# Shaping a minibinder against a DUF192 protein

A binder for this site on a gammaproteobacterial DUF192 domain-containing protein has to satisfy several kinds of chemistry at once. Aromatic rings, which favor nonpolar cover, lie beside arginines, which favor polar partners, and the neighboring loops present backbone groups that need hydrogen bonds.

Target: MKKPSQISAHKSLKFFLISSLFFPATAFTEPKIINLKSILPNIEVADNFSSRRRGLMFRSSLQPNTGMLFVWEDYTPRCMWMKNTKIPLSIAFMSKEKEILEIYDMVPMSEASTCSKNKSAFALEVNKGWFKEHNISIGHIIDF

Starting binder, 82 residues: MKIRKIILPVSDDIELEVYVDEDDEESVKKLEEARKKKKGGQIKIFKEYFGDFGNKVLEMLKNPEFDGVESQPLEVKIKRKK

This is the structural model for those sequences.
Amino acid sequence: MKKPSQISAHKSLKFFLISSLFFPATAFTEPKIINLKSILPNIEVADNFSSRRRGLMFRSSLQPNTGMLFVWEDYTPRCMWMKNTKIPLSIAFMSKEKEILEIYDMVPMSEASTCSKNKSAFALEVNKGWFKEHNISIGHIIDF
Amino acid sequence: MKIRKIILPVSDDIELEVYVDEDDEESVKKLEEARKKKKGGQIKIFKEYFGDFGNKVLEMLKNPEFDGVESQPLEVKIKRKK
């Protein structure tokens, strides 16, 4: 291996130089992983058609740091609605790898569907604004 | 909750397996009406009764990449011949 150019000493290890004393030379960081239980300790799981259909219907409130995790065994698009759901919610649709693909806010009591554009294996419903409050966005991976 | 499966032969090449809460009597009734109406009548029921979800199903019929969609009132599996 002759000389990499000096510009690369830090390129893979490269612009430091942006970087450091040793590094793994990769400029890529791993995807941000969110430990869900540390910030949402009260998670209800909806893992069959009946529980997913009911969702958070008929509830007057959702306690802080409480949410519902929807779990599917197949991998298709999902459509959610707010029928009989009084609580303002946000939803994140996630891939099989638990990566957030899409986030939406949903209007209480609306029968309009909020449908994922992507196939989704999981969805997380939380109080409206919770994702923003915790700096959670598309591309993050949710560990749960 | 008790889930009812209703088969809709929406074209010569495509069959929908629809899963619905049996206690959702209006949806069951509409799906049974749709089962008796071949071709465009079934499409009309999806557009008119199931709204945005129905339109999503119809969109997916045009794309063989998708083999189903689940919503909170219904789950639909798309069975394509070949």

All structures and binding changes here are computed, not measured. Mutations always refer to the binder, and each variant is made from the running best and compared with it.

## 1. D24N/K56N/P73G

Binder D24 forms a salt bridge with target R53, K56 lies against target C79 and C115, and P73 rests on target W81. The variant is predicted to bind more loosely, so the starting design stays. No reliable bound structure emerges. Removing two charges and a proline ring disturbs three contact points, any of which could be responsible.

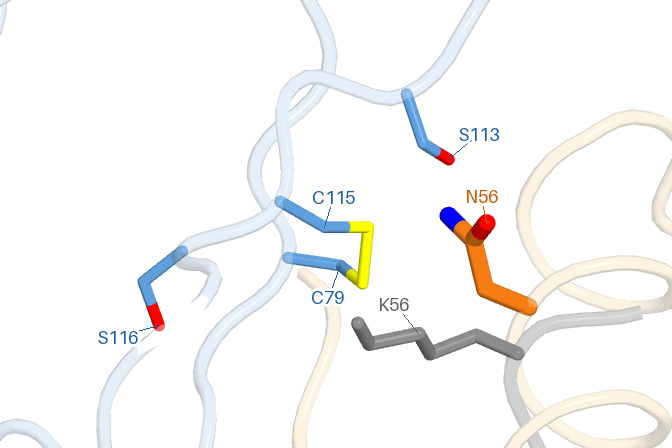
K56N near target C79, S113, C115 and S116, with the old side chain gray, the new one orange and target residues blue. Only one of the repeated predictions is pictured each time, with dashes for its possible hydrogen bonds; a bond that most other predictions lack is treated as absent in the text.

## 2. Y19W/D67Q/L74T

Binder Y19 and L74, both in strands, graze target F49, while loop residue D67 brushes target T76. The modelled hold is looser, and the mutations are dropped. The binder has no dependable placement, and such faint original contacts do little to explain why.

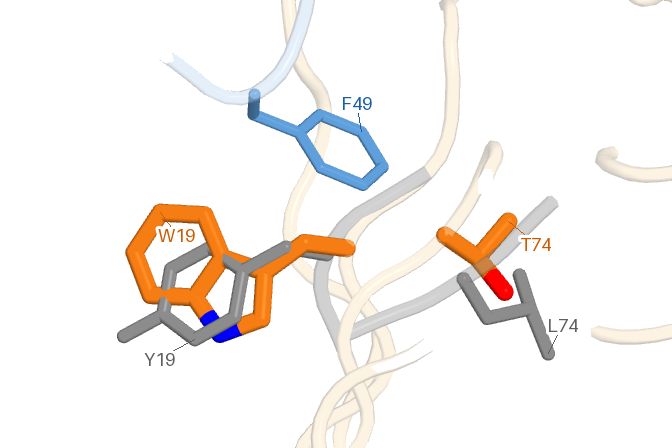
Y19W and L74T near target F49, with the variant laid onto the earlier design's pose.

## 3. V20G/E65L/V69E

Binder V20 has no lasting target contact, E65 just reaches target K119, and V69, in the third strand, packs against target P77. The set is predicted to reduce affinity sharply and is discarded. Its placement is uncertain. A charge against the nonpolar proline ring could be costly, as could a flexible glycine within the second strand.

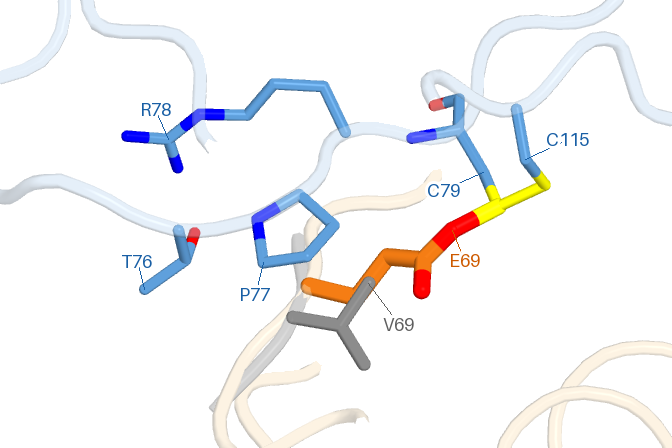
V69E beside target T76, P77, R78, C79 and C115.

## 4. P73N

Binder P73 sits in the loop after the third strand, against target W81. Replacing it is predicted to help greatly, and the variant becomes the running best.

N73 still touches target W81. Elsewhere, binder K56 gains a hydrogen bond to the backbone of target S116, and binder E70 gains a salt bridge to target R78, though it also nears the like-charged target D74. A few packing contacts fade. Proline restricts the backbone, so asparagine may let the neighboring strand settle more favorably. Glycine also frees the backbone, but its companion mutations in variant 1 obscure the comparison.

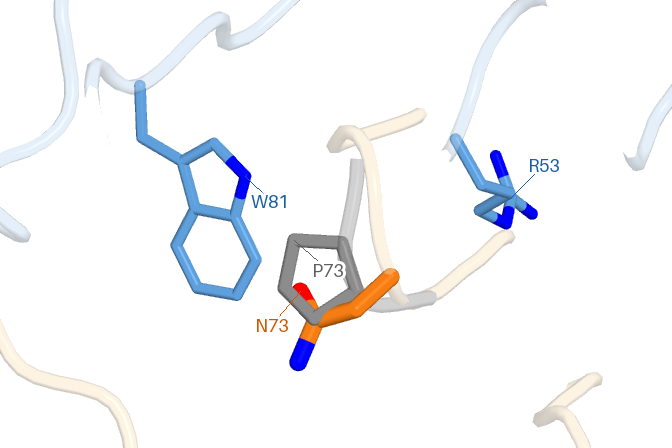
P73N with target R53 and W81.

## 5. M60S/F66L/S71F

Binder M60, in the third helix, and loop residue F66 both cover target P77. F66 also meets target K119, and S71 lightly touches target C79. Computed affinity turns out much lower, and the set is rejected. No convincing complex forms in the model. Thinner cover over the proline or crowding by the new phenylalanine could each contribute.

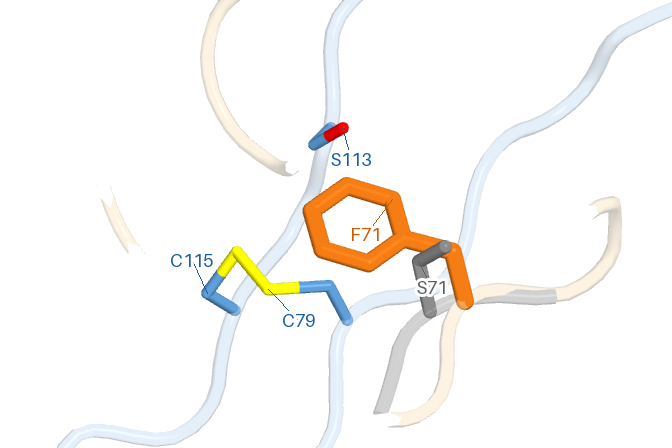
S71F near target C79, S113 and C115.

## 6. G68A

Binder G68, in the third strand, skims target T76 and P77. The alanine variant is predicted to bind more loosely, so glycine stays. A68 packs against target T76 and makes a backbone hydrogen bond to it, yet these additions bring no net benefit. The strand may need a conformation that glycine adopts more easily.

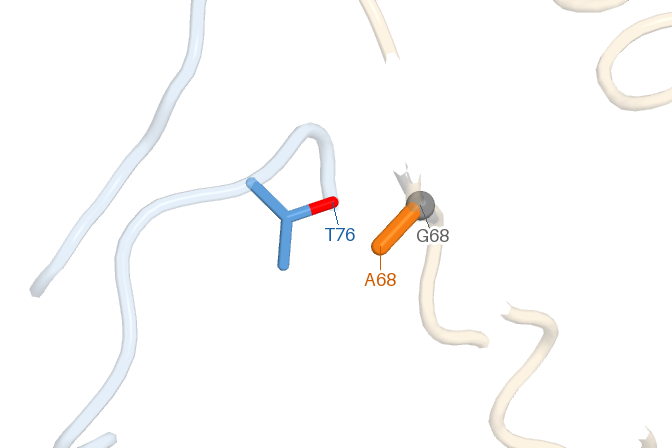
G68A beside target T76.

## 7. I3A/V69A/N73H

Binder I3, in the first strand, packs against target F49, V69 against target P77, and N73 against target W81. The predicted hold is far looser, and none of the mutations is kept. H73 preserves the tryptophan contact, but A3 loses its partner and A69 hardly reaches the target. Lost nonpolar packing is a plausible cause, although histidine cannot be excluded.

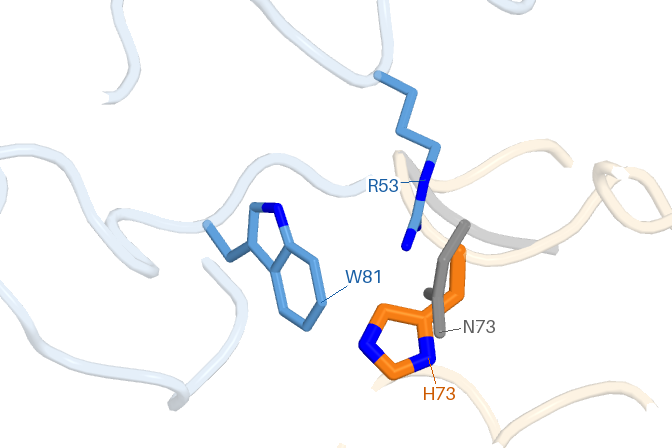
N73H with target R53 and W81.

## 8. F53M

Binder F53 projects from the third helix onto target C79. The mutation is predicted to reduce affinity, and phenylalanine is retained. M53 touches the same cysteine, so the contacts alone do not explain the loss. A flexible chain may fit these surroundings less well than a rigid ring.

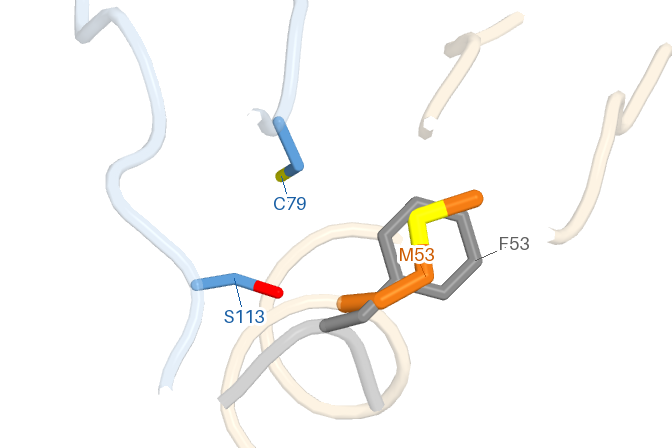
F53M near target C79 and S113.

## 9. F53A/E70Y/L74F

Binder F53 covers target C79, and L74 has no persistent contact. Binder E70, in the third strand, forms salt bridges with target R52 and R78, a hydrogen bond with target W72, and backbone hydrogen bonds with target P77 and C79. The combined change seems to do little in the model, and the running best stands.

Y70 keeps the backbone bonds and packs among target R52, W72, R78 and M80, while binder E75 takes up a salt bridge with target R52. A53 makes only faint contact, and F74 none. Aromatic packing may offset the losses, and the ring at binder position 53 is evidently dispensable in this combination.

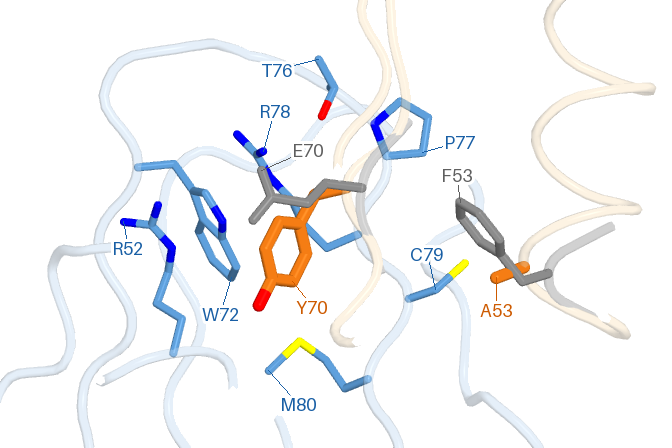
E70Y and F53A with target R52, W72, T76, P77, R78, C79 and M80.

## 10. Q72V

Binder Q72, just past the third strand, hydrogen-bonds to the backbone of target R52, C79 and W81 and packs against target M80 and W81. Predicted affinity turns out far lower, so glutamine stays. The variant finds no reliable position on the target. Short, nonpolar valine presumably cannot replace an amide that reaches between two segments of target backbone.

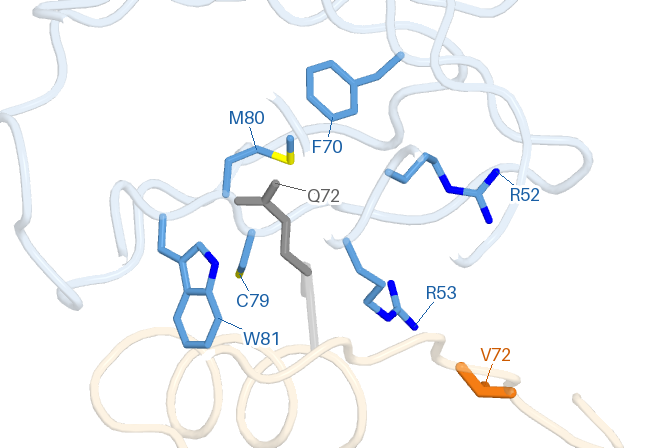
Q72V laid onto the earlier design's pose, with target R52, R53, F70, C79, M80 and W81.

## 11. I3L/K44E/E75I

Binder I3 touches target F49, and K44, in the second helix, makes no steady contact. Binder E75, in the fourth strand, lies near the like-charged target D74. This variant is predicted to bind more tightly and becomes the running best.

L3 and I75 both pack against target F49, while E44 stays clear of the target. Binder Q72 also gains a hydrogen bond to target W81. Exchanging charge repulsion for nonpolar contact at position 75 is an attractive explanation, but that mutation is not tested alone.

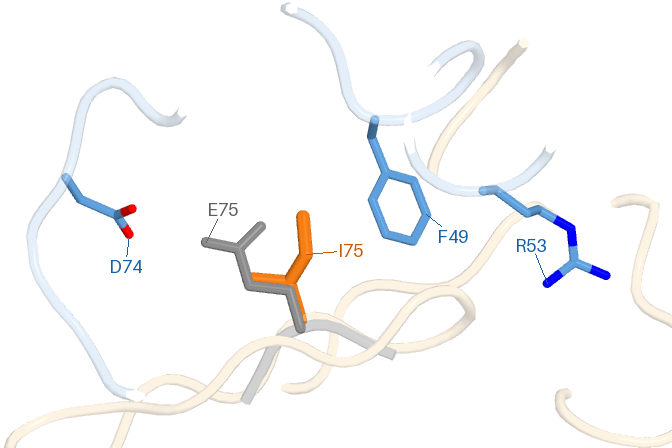
E75I with target F49, R53 and D74.

## 12. D12E

Binder D12 lies in a loop without sustained target contact. The modelled hold is about as tight as before, and the mutation is not adopted. E12 also stays off the interface, where a slightly longer chain of the same charge should matter little.

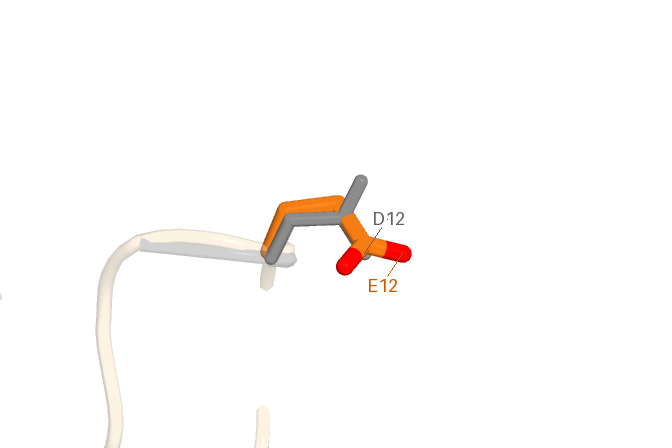
D12E, with no target residue close enough to be drawn.

## 13. D13N

Its neighbor, binder D13, likewise has no regular partner on the target. The mutation is predicted to be affinity-neutral and is left behind. N13 makes no steady contact either, suggesting that this charge contributes little.

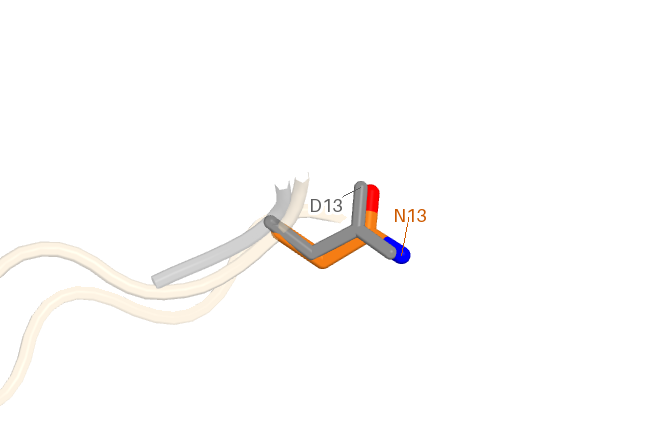
D13N, with no target residue near enough to appear.

## 14. S27D/Q42A/F66V

Binder S27 and Q42, in the first and second helices, make no lasting target contacts. Binder F66 packs against target P77 and K119. The set is predicted to help and is carried forward as the running best.

V66 keeps the proline contact but loses the lysine, and D27 and A42 remain off the interface. With no new packing at these positions, the cause is unclear. Alanine might stabilize its helix, or valine might suit the loop. Either way, position 66 need not be aromatic.

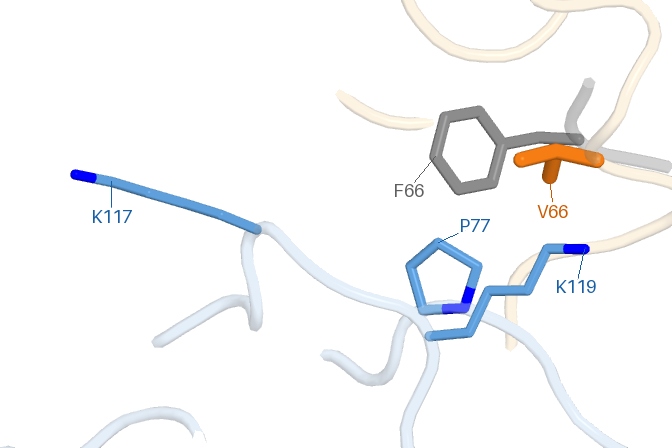
F66V near target P77, K117 and K119.

## 15. E70G

Binder E70 bridges target R52 and R78, hydrogen-bonds to target W72 and packs against target F49, besides its backbone pairing. Computed affinity turns out much lower, and glutamate is retained.

G70 preserves the backbone bonds to target P77 and C79 and adds one to target T76, but all the side-chain contacts vanish. Since the tyrosine-containing variant holds its ground, charge loss may be only part of the cause. Glycine probably leaves a gap and makes the strand too flexible.

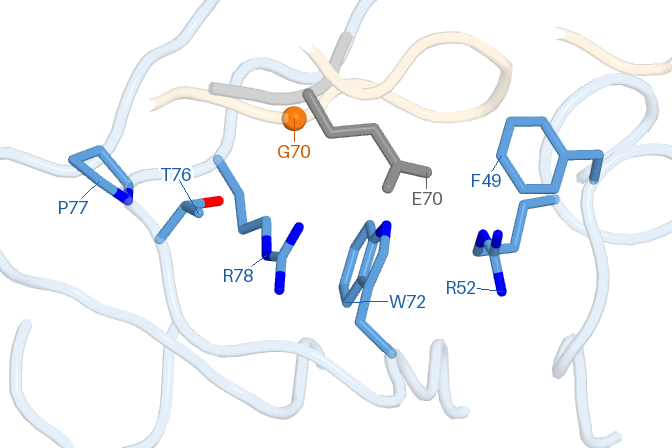
E70G with target F49, R52, W72, T76, P77 and R78.

## 16. Q72Y

Binder Q72 hydrogen-bonds to target R52 and W81 and packs among target R53, M80 and W81. The tyrosine variant is predicted to bind far more loosely and is rejected. Y72 keeps only the packing against target W81, and binder K56 loses several contacts too. Together with valine, this suggests that the site needs glutamine's particular reach and hydrogen bonding, which bulk cannot replace.

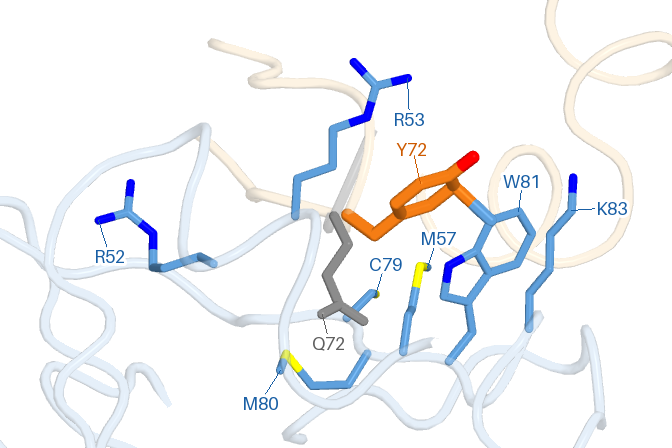
Q72Y with target R52, R53, M57, C79, M80, W81 and K83.

## 17. L3A

Binder L3 rests against target F49. With alanine, the predicted hold is looser, so leucine stays. A3 no longer contacts the ring, and binder E70 loses touch with it as well. This single mutation supports the inference from variant 7 that position 3 needs a sizeable nonpolar side chain.

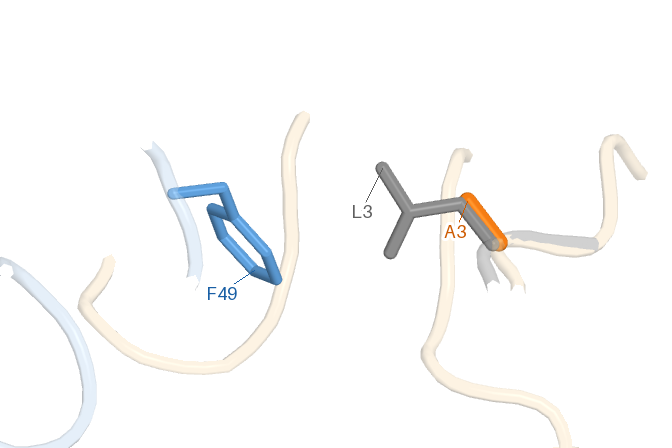
L3A beside target F49.

## 18. M1N/D52V/E70N

Binder M1 packs against target F49 and S50, and D52, in the third helix, against target S113. Binder E70 makes its salt bridges to target R52 and R78. The set is predicted to be affinity-neutral, leaving the running best unchanged.

N1 still touches target F49 and now hydrogen-bonds to target S50, while V52 keeps the contact with target S113. N70 retains only the backbone pairing. The salt bridges are therefore dispensable here, perhaps because the other mutations compensate or because asparagine avoids repulsion from target D74.

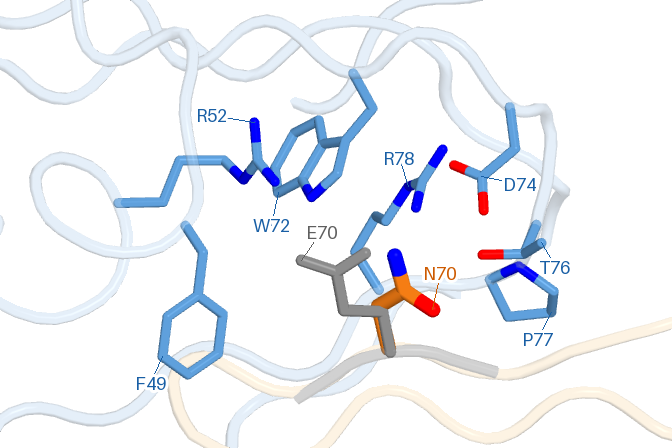
E70N with target F49, R52, W72, D74, T76, P77 and R78.

## What the target asks of a binder

The overall best is variant 14, which carries I3L/S27D/Q42A/K44E/F66V/P73N/E75I. It has a confidently modelled interface and is predicted to bind far better than the starting design.

Final binder: MKLRKIILPVSDDIELEVYVDEDDEEDVKKLEEARKKKKGGAIEIFKEYFGDFGNKVLEMLKNPEVDGVESQNLIVKIKRKK

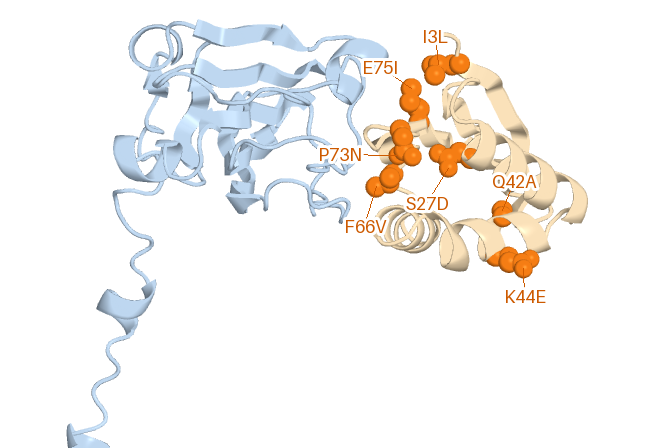
The final complex, with the target pale blue, the binder pale orange and side chains that differ from the start as orange spheres.

The predictions favor a binder strand that pairs with the backbone of target P77 and C79, followed by glutamine at binder position 72 to hydrogen-bond with target R52 and W81. Asparagine is preferred over proline at binder position 73, and glycine over alanine at 68. Binder position 70 appears to need a side chain: glutamate complements the target's arginines, while tyrosine and asparagine are tolerated alongside other mutations.

Around this polar center, the models favor nonpolar cover. Binder L3 and I75 cover target F49, binder M60, V66 and V69 surround target P77, and binder F53 and K56 lie against target C79. Of these, only positions 3 and 53 are tested singly.

The changes to avoid, by prediction, are valine or tyrosine at binder position 72, glycine at 70, alanine at 3 and methionine at 53. Evidence from combined mutations also argues, less firmly, against shrinking or charging binder V69 and against placing an acidic side chain at binder position 75, beside target D74.